The target is molybdopterin converting factor subunit 1, possibly a single domain of it: MKVRILYFARLRETLSIDEETIELPERTTVETLLGILKNRHQALRRLRFLVAVNAEYASPNRGLREGDVIALFPPVSGG

The starting nanobody, numbered sequentially along its chain: QVQLVESGGGLVQPGGRLRLSCAASGFTSRILLMQWYRQSPGTERELVAAILTGDGRADYGDSVKGRFTISRDNAKTTVYLEMNSLKPEDTATYYCSADDPRGDYWGRGTQVTVSS

The two are predicted to dock like this:
Amino acid sequence: MKVRILYFARLRETLSIDEETIELPERTTVETLLGILKNRHQALRRLRFLVAVNAEYASPNRGLREGDVIALFPPVSGG
Amino acid sequence: QVQLVESGGGLVQPGGRLRLSCAASGFTSRILLMQWYRQSPGTERELVAAILTGDGRADYGDSVKGRFTISRDNAKTTVYLEMNSLKPEDTATYYCSADDPRGDYWGRGTQVTVSS
Repeated sequence: MKVRILYFARLRETLSIDEETIELPERTTVETLLGILKNRHQALRRLRFLVAVNAEYASPNRGLREGDVIALFPPVSGG
Repeated sequence: QVQLVESGGGLVQPGGRLRLSCAASGFTSRILLMQWYRQSPGTERELVAAILTGDGRADYGDSVKGRFTISRDNAKTTVYLEMNSLKPEDTATYYCSADDPRGDYWGRGTQVTVSS
């Protein structure tokens, strides 16, 4: 399945990327996706961020679907 | 693409309240995240509040938590910042921002002045 990743604010600036499309195994969770993204972008390991799926806050165990839009953005208070 | 128009600022006494509005327009399909920033002269711009448009979940900076409320209309094209218990240190130009895959969009800001 394919999903879109959007990087906001300092994440976009630090990674020099605003979005990417990634192909994932079926039933991939948010937690698994974050592990994949941190391997692709080592700088994510030192950044604090929150995750939304289709503009809704997502739990680590939430399963992803074809065409999902995943947004990574910094927390207001931790940022 | 996205145009952001802030309004609702003004002069208010300490302990007062104001409601700021931010209207977003343009050909951007879905706005995922909307934010309020503020800046006083000689300081860095401070992120004050953010809201996810899908579920309405909000996050706040420590200096405003419990006093400010960010919200959105049903069409998710207008975002509000309700400011209560205002303090002189809340004096700043307030800017809204919308999700932007290509860069930062900022309005001209709206001035909030809290003084006796």

All structures and effects on binding reported here are computed, not measured.

The first candidate makes A50→T and R57→V in CDR2, where A50 grazes target V76 and R57 lies against target Y57. Predicted effect on target engagement: greatly improved over the starting design. T50 lightly touches target F73 and V76, and V57 keeps the tyrosine contact. Compact β-branched side chains may suit this hydrophobic surface, though the two effects cannot be separated. This candidate becomes the template.

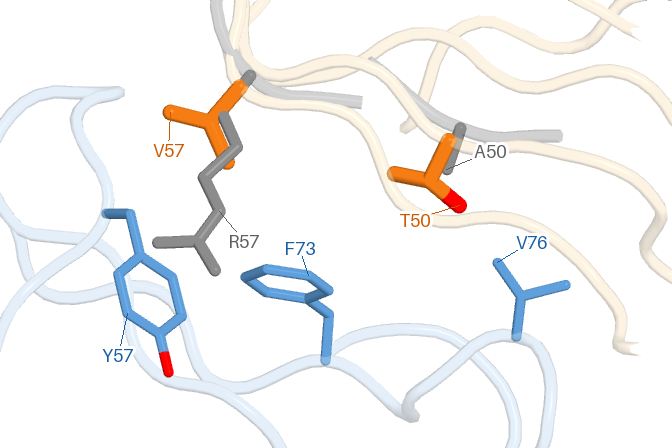
R57→V and A50→T near target Y57, F73 and V76, with old side chains gray, new ones orange and target residues blue. Throughout, dashed lines are the polar contacts of just the one model drawn; the description keeps to bonds found in a majority of the models.

Next come L52→Y and G54→T in CDR2. L52 rests on target A52, E56, Y57 and F73, while G54 shares a backbone hydrogen bond with target A55. If both were made, binding would probably be severely compromised. No reliable pose emerges, so crowding of a close-fitting loop is only a guess. The template stays.

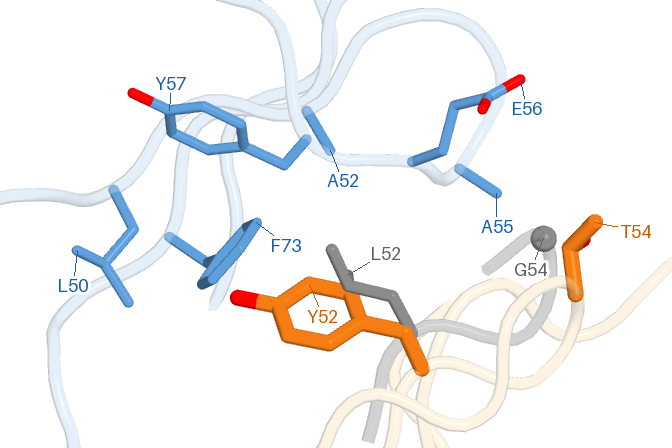
L52→Y and G54→T near target A52, A55, E56, Y57 and F73.

L33→V shortens a CDR1 residue that sits against target F73. The modeled complex suggests that this greatly loosens binding. V33 touches target F8 instead, probably lacking the reach to cover F73. L33 is kept.

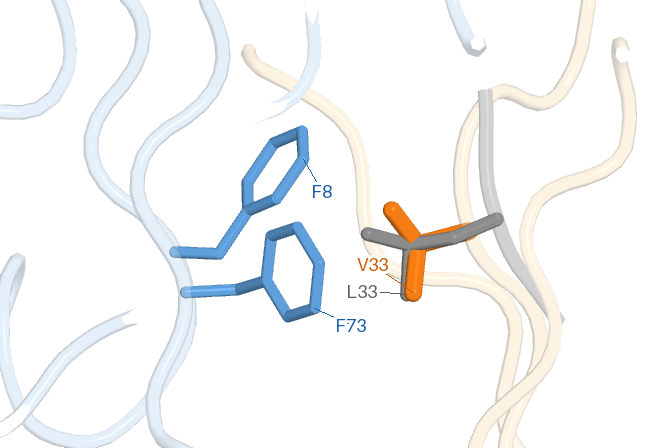
L33→V near target F8 and F73.

In CDR3, P101→Y replaces a proline that contacts target F8 and hydrogen-bonds through its backbone to target R12. Once it is made, the predicted interaction is badly undermined. Y101 meets target V69 and makes a backbone hydrogen bond to target R4, which apparently does not repay the contacts lost. The template is unchanged.

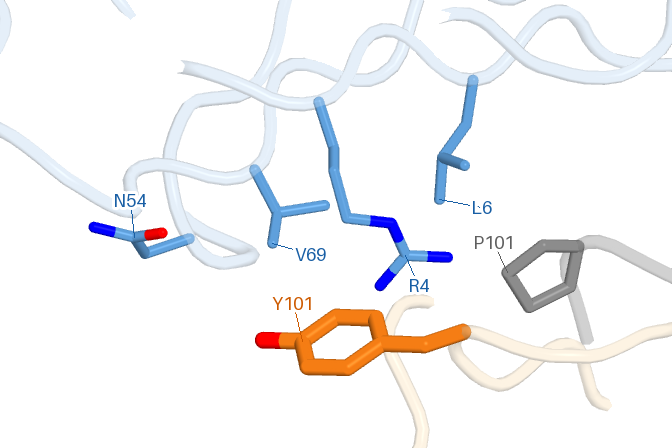
P101→Y near target R4, L6 and V69, with the old binder laid onto the new pose.

D55→K and D59→M remove two CDR2 aspartates. D55 touches target E56 and hydrogen-bonds to the backbone of target Y57; D59 lies against target V76 and bonds to its backbone. Predicted engagement: far below the template's. The model cannot place this binder with confidence, perhaps because neither replacement accepts backbone hydrogen bonds as a carboxylate does. Both aspartates stay.

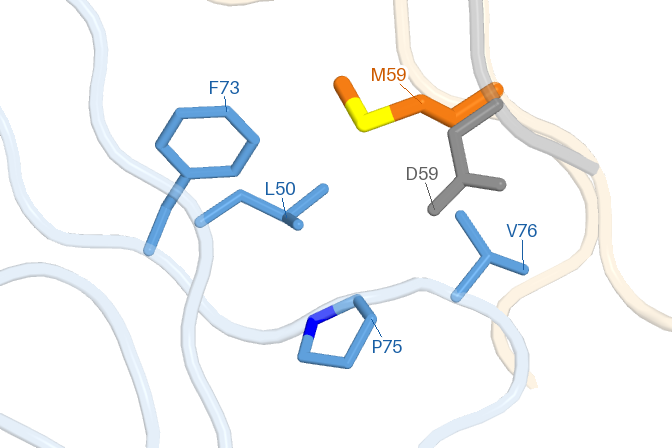
D59→M near target L50, F73, P75 and V76, with the variant laid onto the earlier pose.

L32→I alters a CDR1 residue in contact with target A55. With this substitution, binding would probably be improved. I32 keeps that contact and adds target F8, although binder P101 loses its backbone bond to target R12. Branching nearer the backbone seems to fit the aromatic ring better. I32 enters the template.

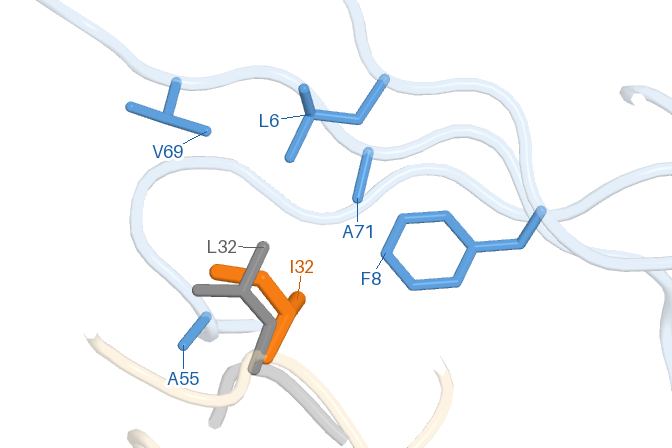
L32→I near target L6, F8 and A55.

The next candidate pairs R30→P in CDR1 with D99→L in CDR3. R30 hydrogen-bonds to the backbone of target N54; D99 touches target F8 and forms a salt bridge with target R12. The model suggests that the pair loosens binding. P30 has no lasting contact and L99 retains only the F8 contact, so the lost polar bonds are a likely cause. Binder D62 also loses a backbone bond to target S77, and binder P101 leaves target F8. Neither substitution is kept.

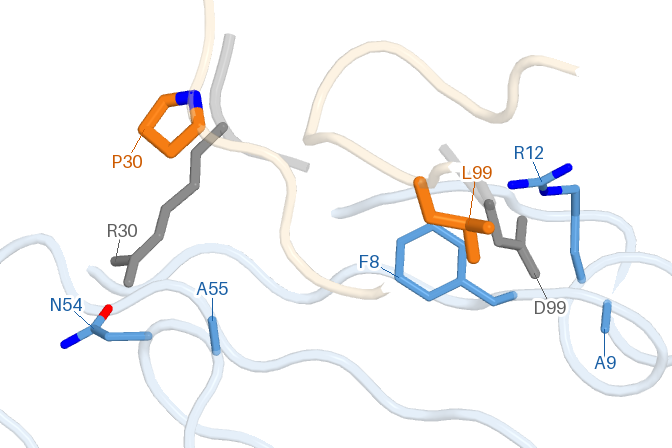
D99→L and R30→P near target F8, R12 and N54.

L33→I and D59→K change the leucine now touching target F8 and F73 and the aspartate bonded to target V76. Once they are made, the modeled interaction weakens. I33 holds both rings, but K59 shifts to target L50 and Y57, and binder Y60 and D62 lose their hydrogen bonds to target S77. Release of the target's C-terminal loop may outweigh new CDR2 contacts with target A55. The template stands.

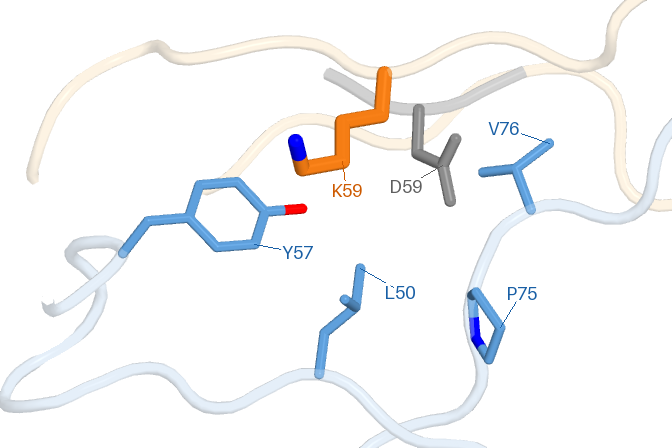
D59→K near target L50, Y57, P75 and V76.

R30→T and L52→S shrink the arginine bonded to target N54 and the leucine set among target A52, E56, Y57 and F73. Predicted effect on engagement: sharply reduced. No dependable pose is found; serine may leave the leucine's hydrophobic seat unfilled, though it is not tested alone. Both are dropped.

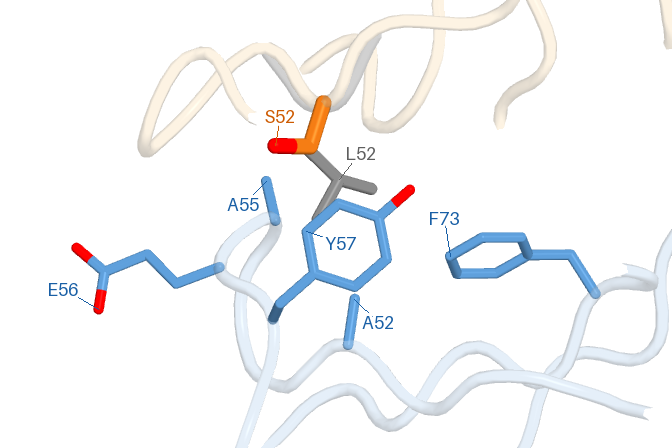
L52→S near target A52, E56, Y57 and F73.

L52→M and V57→I modify that same leucine and the valine on target Y57. If they were made, binding would probably be heavily compromised. Both keep their contacts, M52 adds target A55, and binder D99 bonds to the backbone of target A9. However, binder Y60 and D62 let go of target S77, hinting that the longer side chains shift the fit. The template is retained.

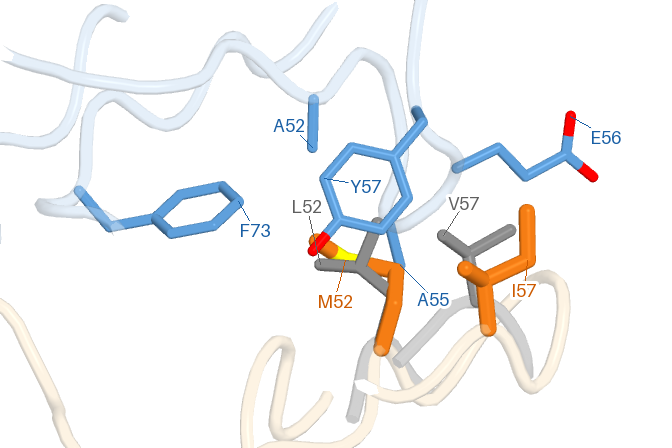
L52→M and V57→I near target A52, A55, E56, Y57 and F73.

P101→E and D104→E both fall in CDR3, where P101 now touches target L6, F8 and D18, and D104 forms a salt bridge with target R12. The modeled complex suggests much tighter binding. E104 keeps that bridge. E101 lies on target L6 and V69 and engages target R4 through both a backbone hydrogen bond and a salt bridge. Binder R30 trades its bond to target N54 for simple contact. Since Y101 reached R4 without benefit, the added charge pairing is a plausible reason, though neither glutamate is tested alone. Both join the template.

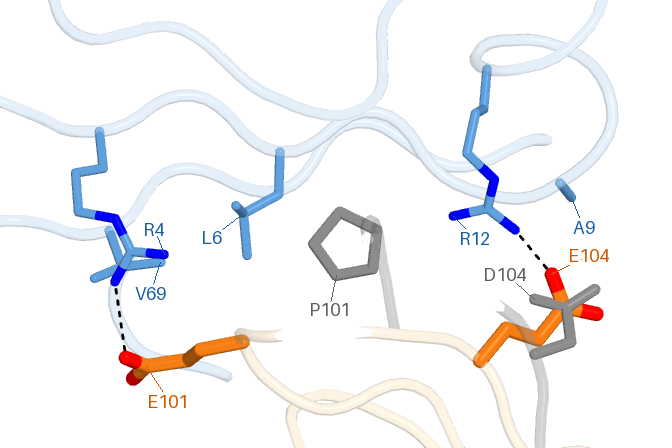
P101→E and D104→E near target R4, L6, R12 and V69, with the old binder laid onto the new pose.

L33→H and L52→N put polar groups in place of the leucine on target F8 and F73 and the leucine on target A52, E56, Y57 and F73. Once they are made, the predicted interaction deteriorates sharply. The pose is uncertain, but burying polar groups against these rings is probably costly. Both leucines remain.

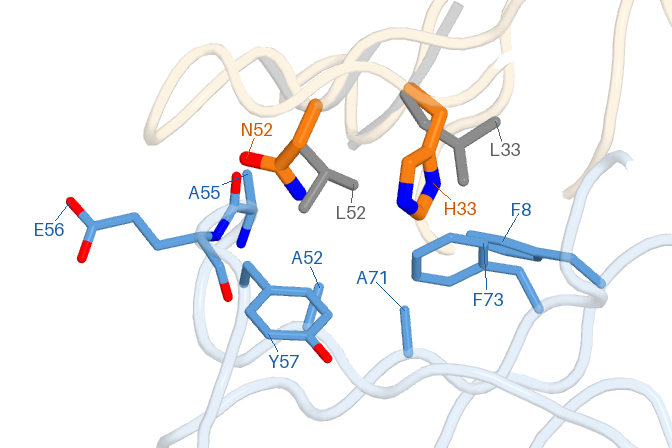
L52→N and L33→H near target F8, A52, Y57 and F73, with the variant laid onto the earlier pose.

L33→Y enlarges the residue on target F8 and F73, while E104→D shortens the partner of target R12. Predicted engagement: comparable to the template's. Y33 covers both rings and D104 keeps the salt bridge, although binder E101 loses its backbone bond to target R4. Position 33 seems to tolerate bulk, and 104 either acid, unless opposing effects cancel. The template does not change.

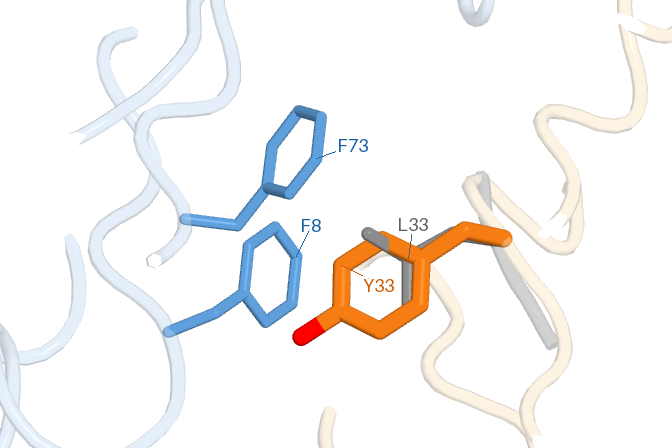
L33→Y near target F8 and F73.

R30→K and D59→L replace the arginine against target N54 and the aspartate bonded to target V76. With both, binding would probably be weaker. K30 only brushes target N54 and A55, and L59 moves to target F73. Binder D62 gains contact with target G78 but loses its backbone bond to target S77, and binder E101 loses its backbone bond to target R4. Hydrophobic contact seems a poor exchange for these bonds. Neither is adopted.

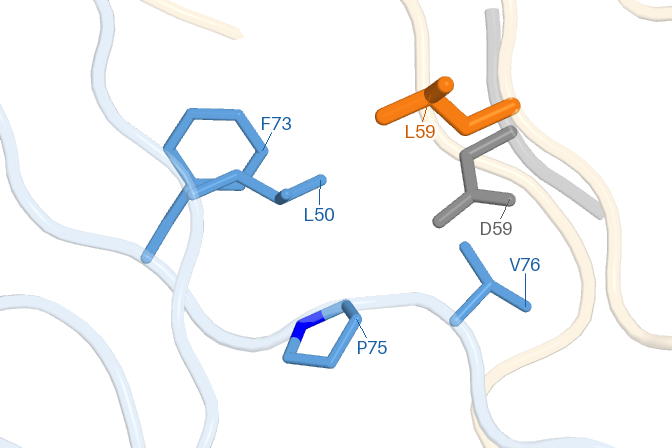
D59→L near target L50, F73, P75 and V76.

L52→F and E101→I alter the leucine among target A52, E56, Y57 and F73 and the glutamate paired with target R4. The model suggests far looser binding and offers no trustworthy pose. An oversized ring, the missing charge or both could be responsible. The template holds.

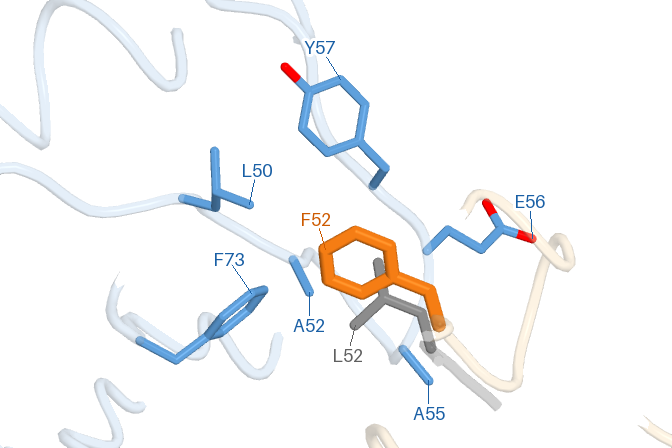
L52→F near target A52, E56, Y57 and F73.

G54→M adds a side chain where the binder's backbone bonds to target A55. Once it is made, the computed interaction is much weaker. The bond survives and M54 gains contact with target A55 and E56, so the contacts do not explain the loss. The loop may need a backbone shape that glycine adopts most easily. G54 stays.

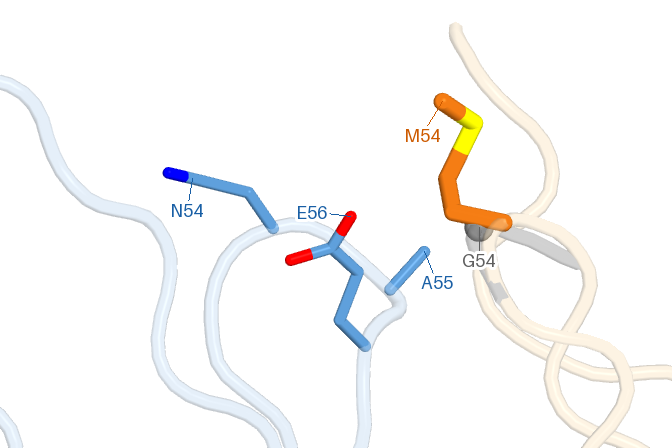
G54→M near target N54, A55 and E56.

R30→H and D59→V again change the partners of target N54 and V76, respectively. Predicted effect on engagement: greatly reduced. H30 merely grazes target A55, and V59 touches target V76 without the hydrogen bond. Either loss may contribute, and the template is kept.

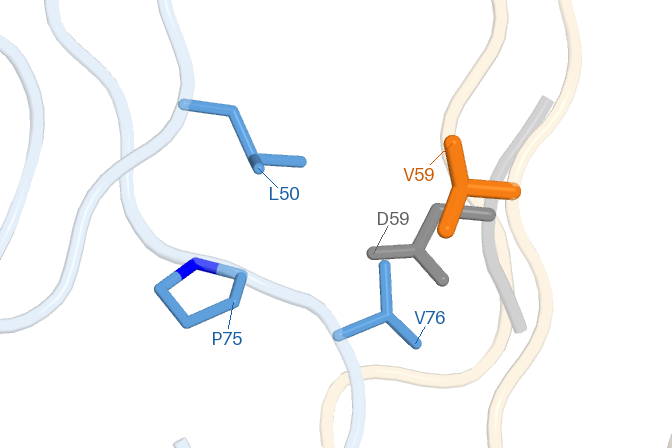
D59→V near target L50, P75 and V76.

R30→D and G54→D introduce acids at the arginine touching target N54 and the glycine bonded to target A55. If they were made, binding would probably suffer severely. No convincing pose results. Losing glycine's flexibility and placing a negative charge near target E56 are possible causes. Neither is carried forward.

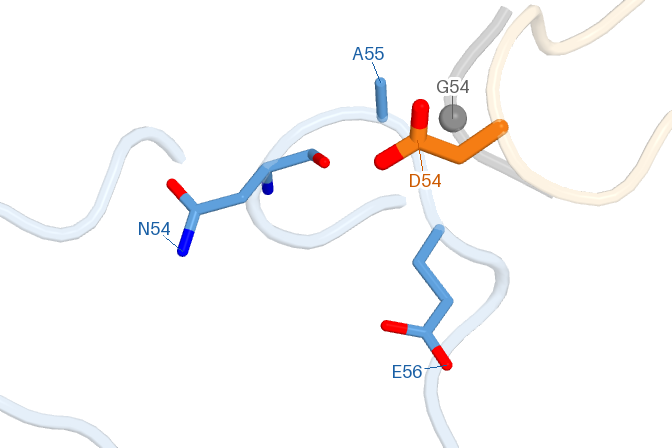
G54→D near target N54, A55 and E56.

The best design carries L32→I, A50→T, R57→V, P101→E and D104→E. It has a confidently modeled interface and is predicted to bind far better than the starting nanobody: QVQLVESGGGLVQPGGRLRLSCAASGFTSRIILMQWYRQSPGTERELVATILTGDGVADYGDSVKGRFTISRDNAKTTVYLEMNSLKPEDTATYYCSADDERGEYWGRGTQVTVSS

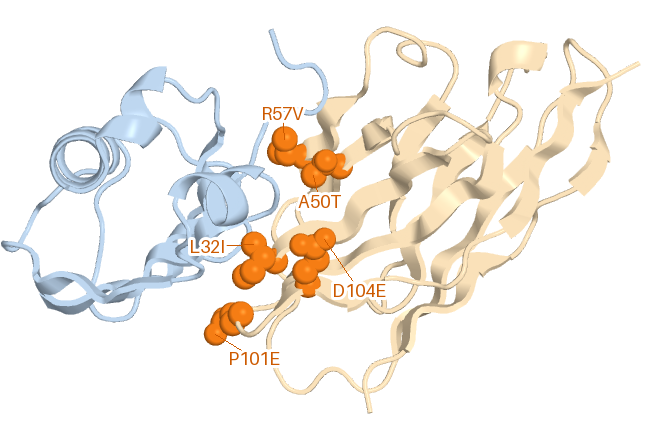
The final complex, with the target pale blue, the binder pale orange and side chains that differ from the start as orange spheres.

The predictions favor a hydrophobic center over the target's strand residues F8 and F73. On the binder, that means isoleucine at 32, a side chain at 33 long enough to reach both rings (leucine or perhaps tyrosine, rather than valine), and leucine at 52. Every replacement at 52 fares much worse, though always alongside another substitution. Threonine at 50 and valine at 57 are favored as a pair.

Around this center, the models prefer binder G54, D55 and D59 for hydrogen bonds to the backbone of target A55, Y57 and V76, with binder D62 holding target S77 and binder R30 against target N54. In CDR3 they favor acids, E101 facing target R4 and glutamate or aspartate at 104 facing target R12, with D99 retained beside target F8. They argue against polar residues in place of the central leucines, a side chain at 54, and exchanging the acids at the rim for hydrophobic or basic residues.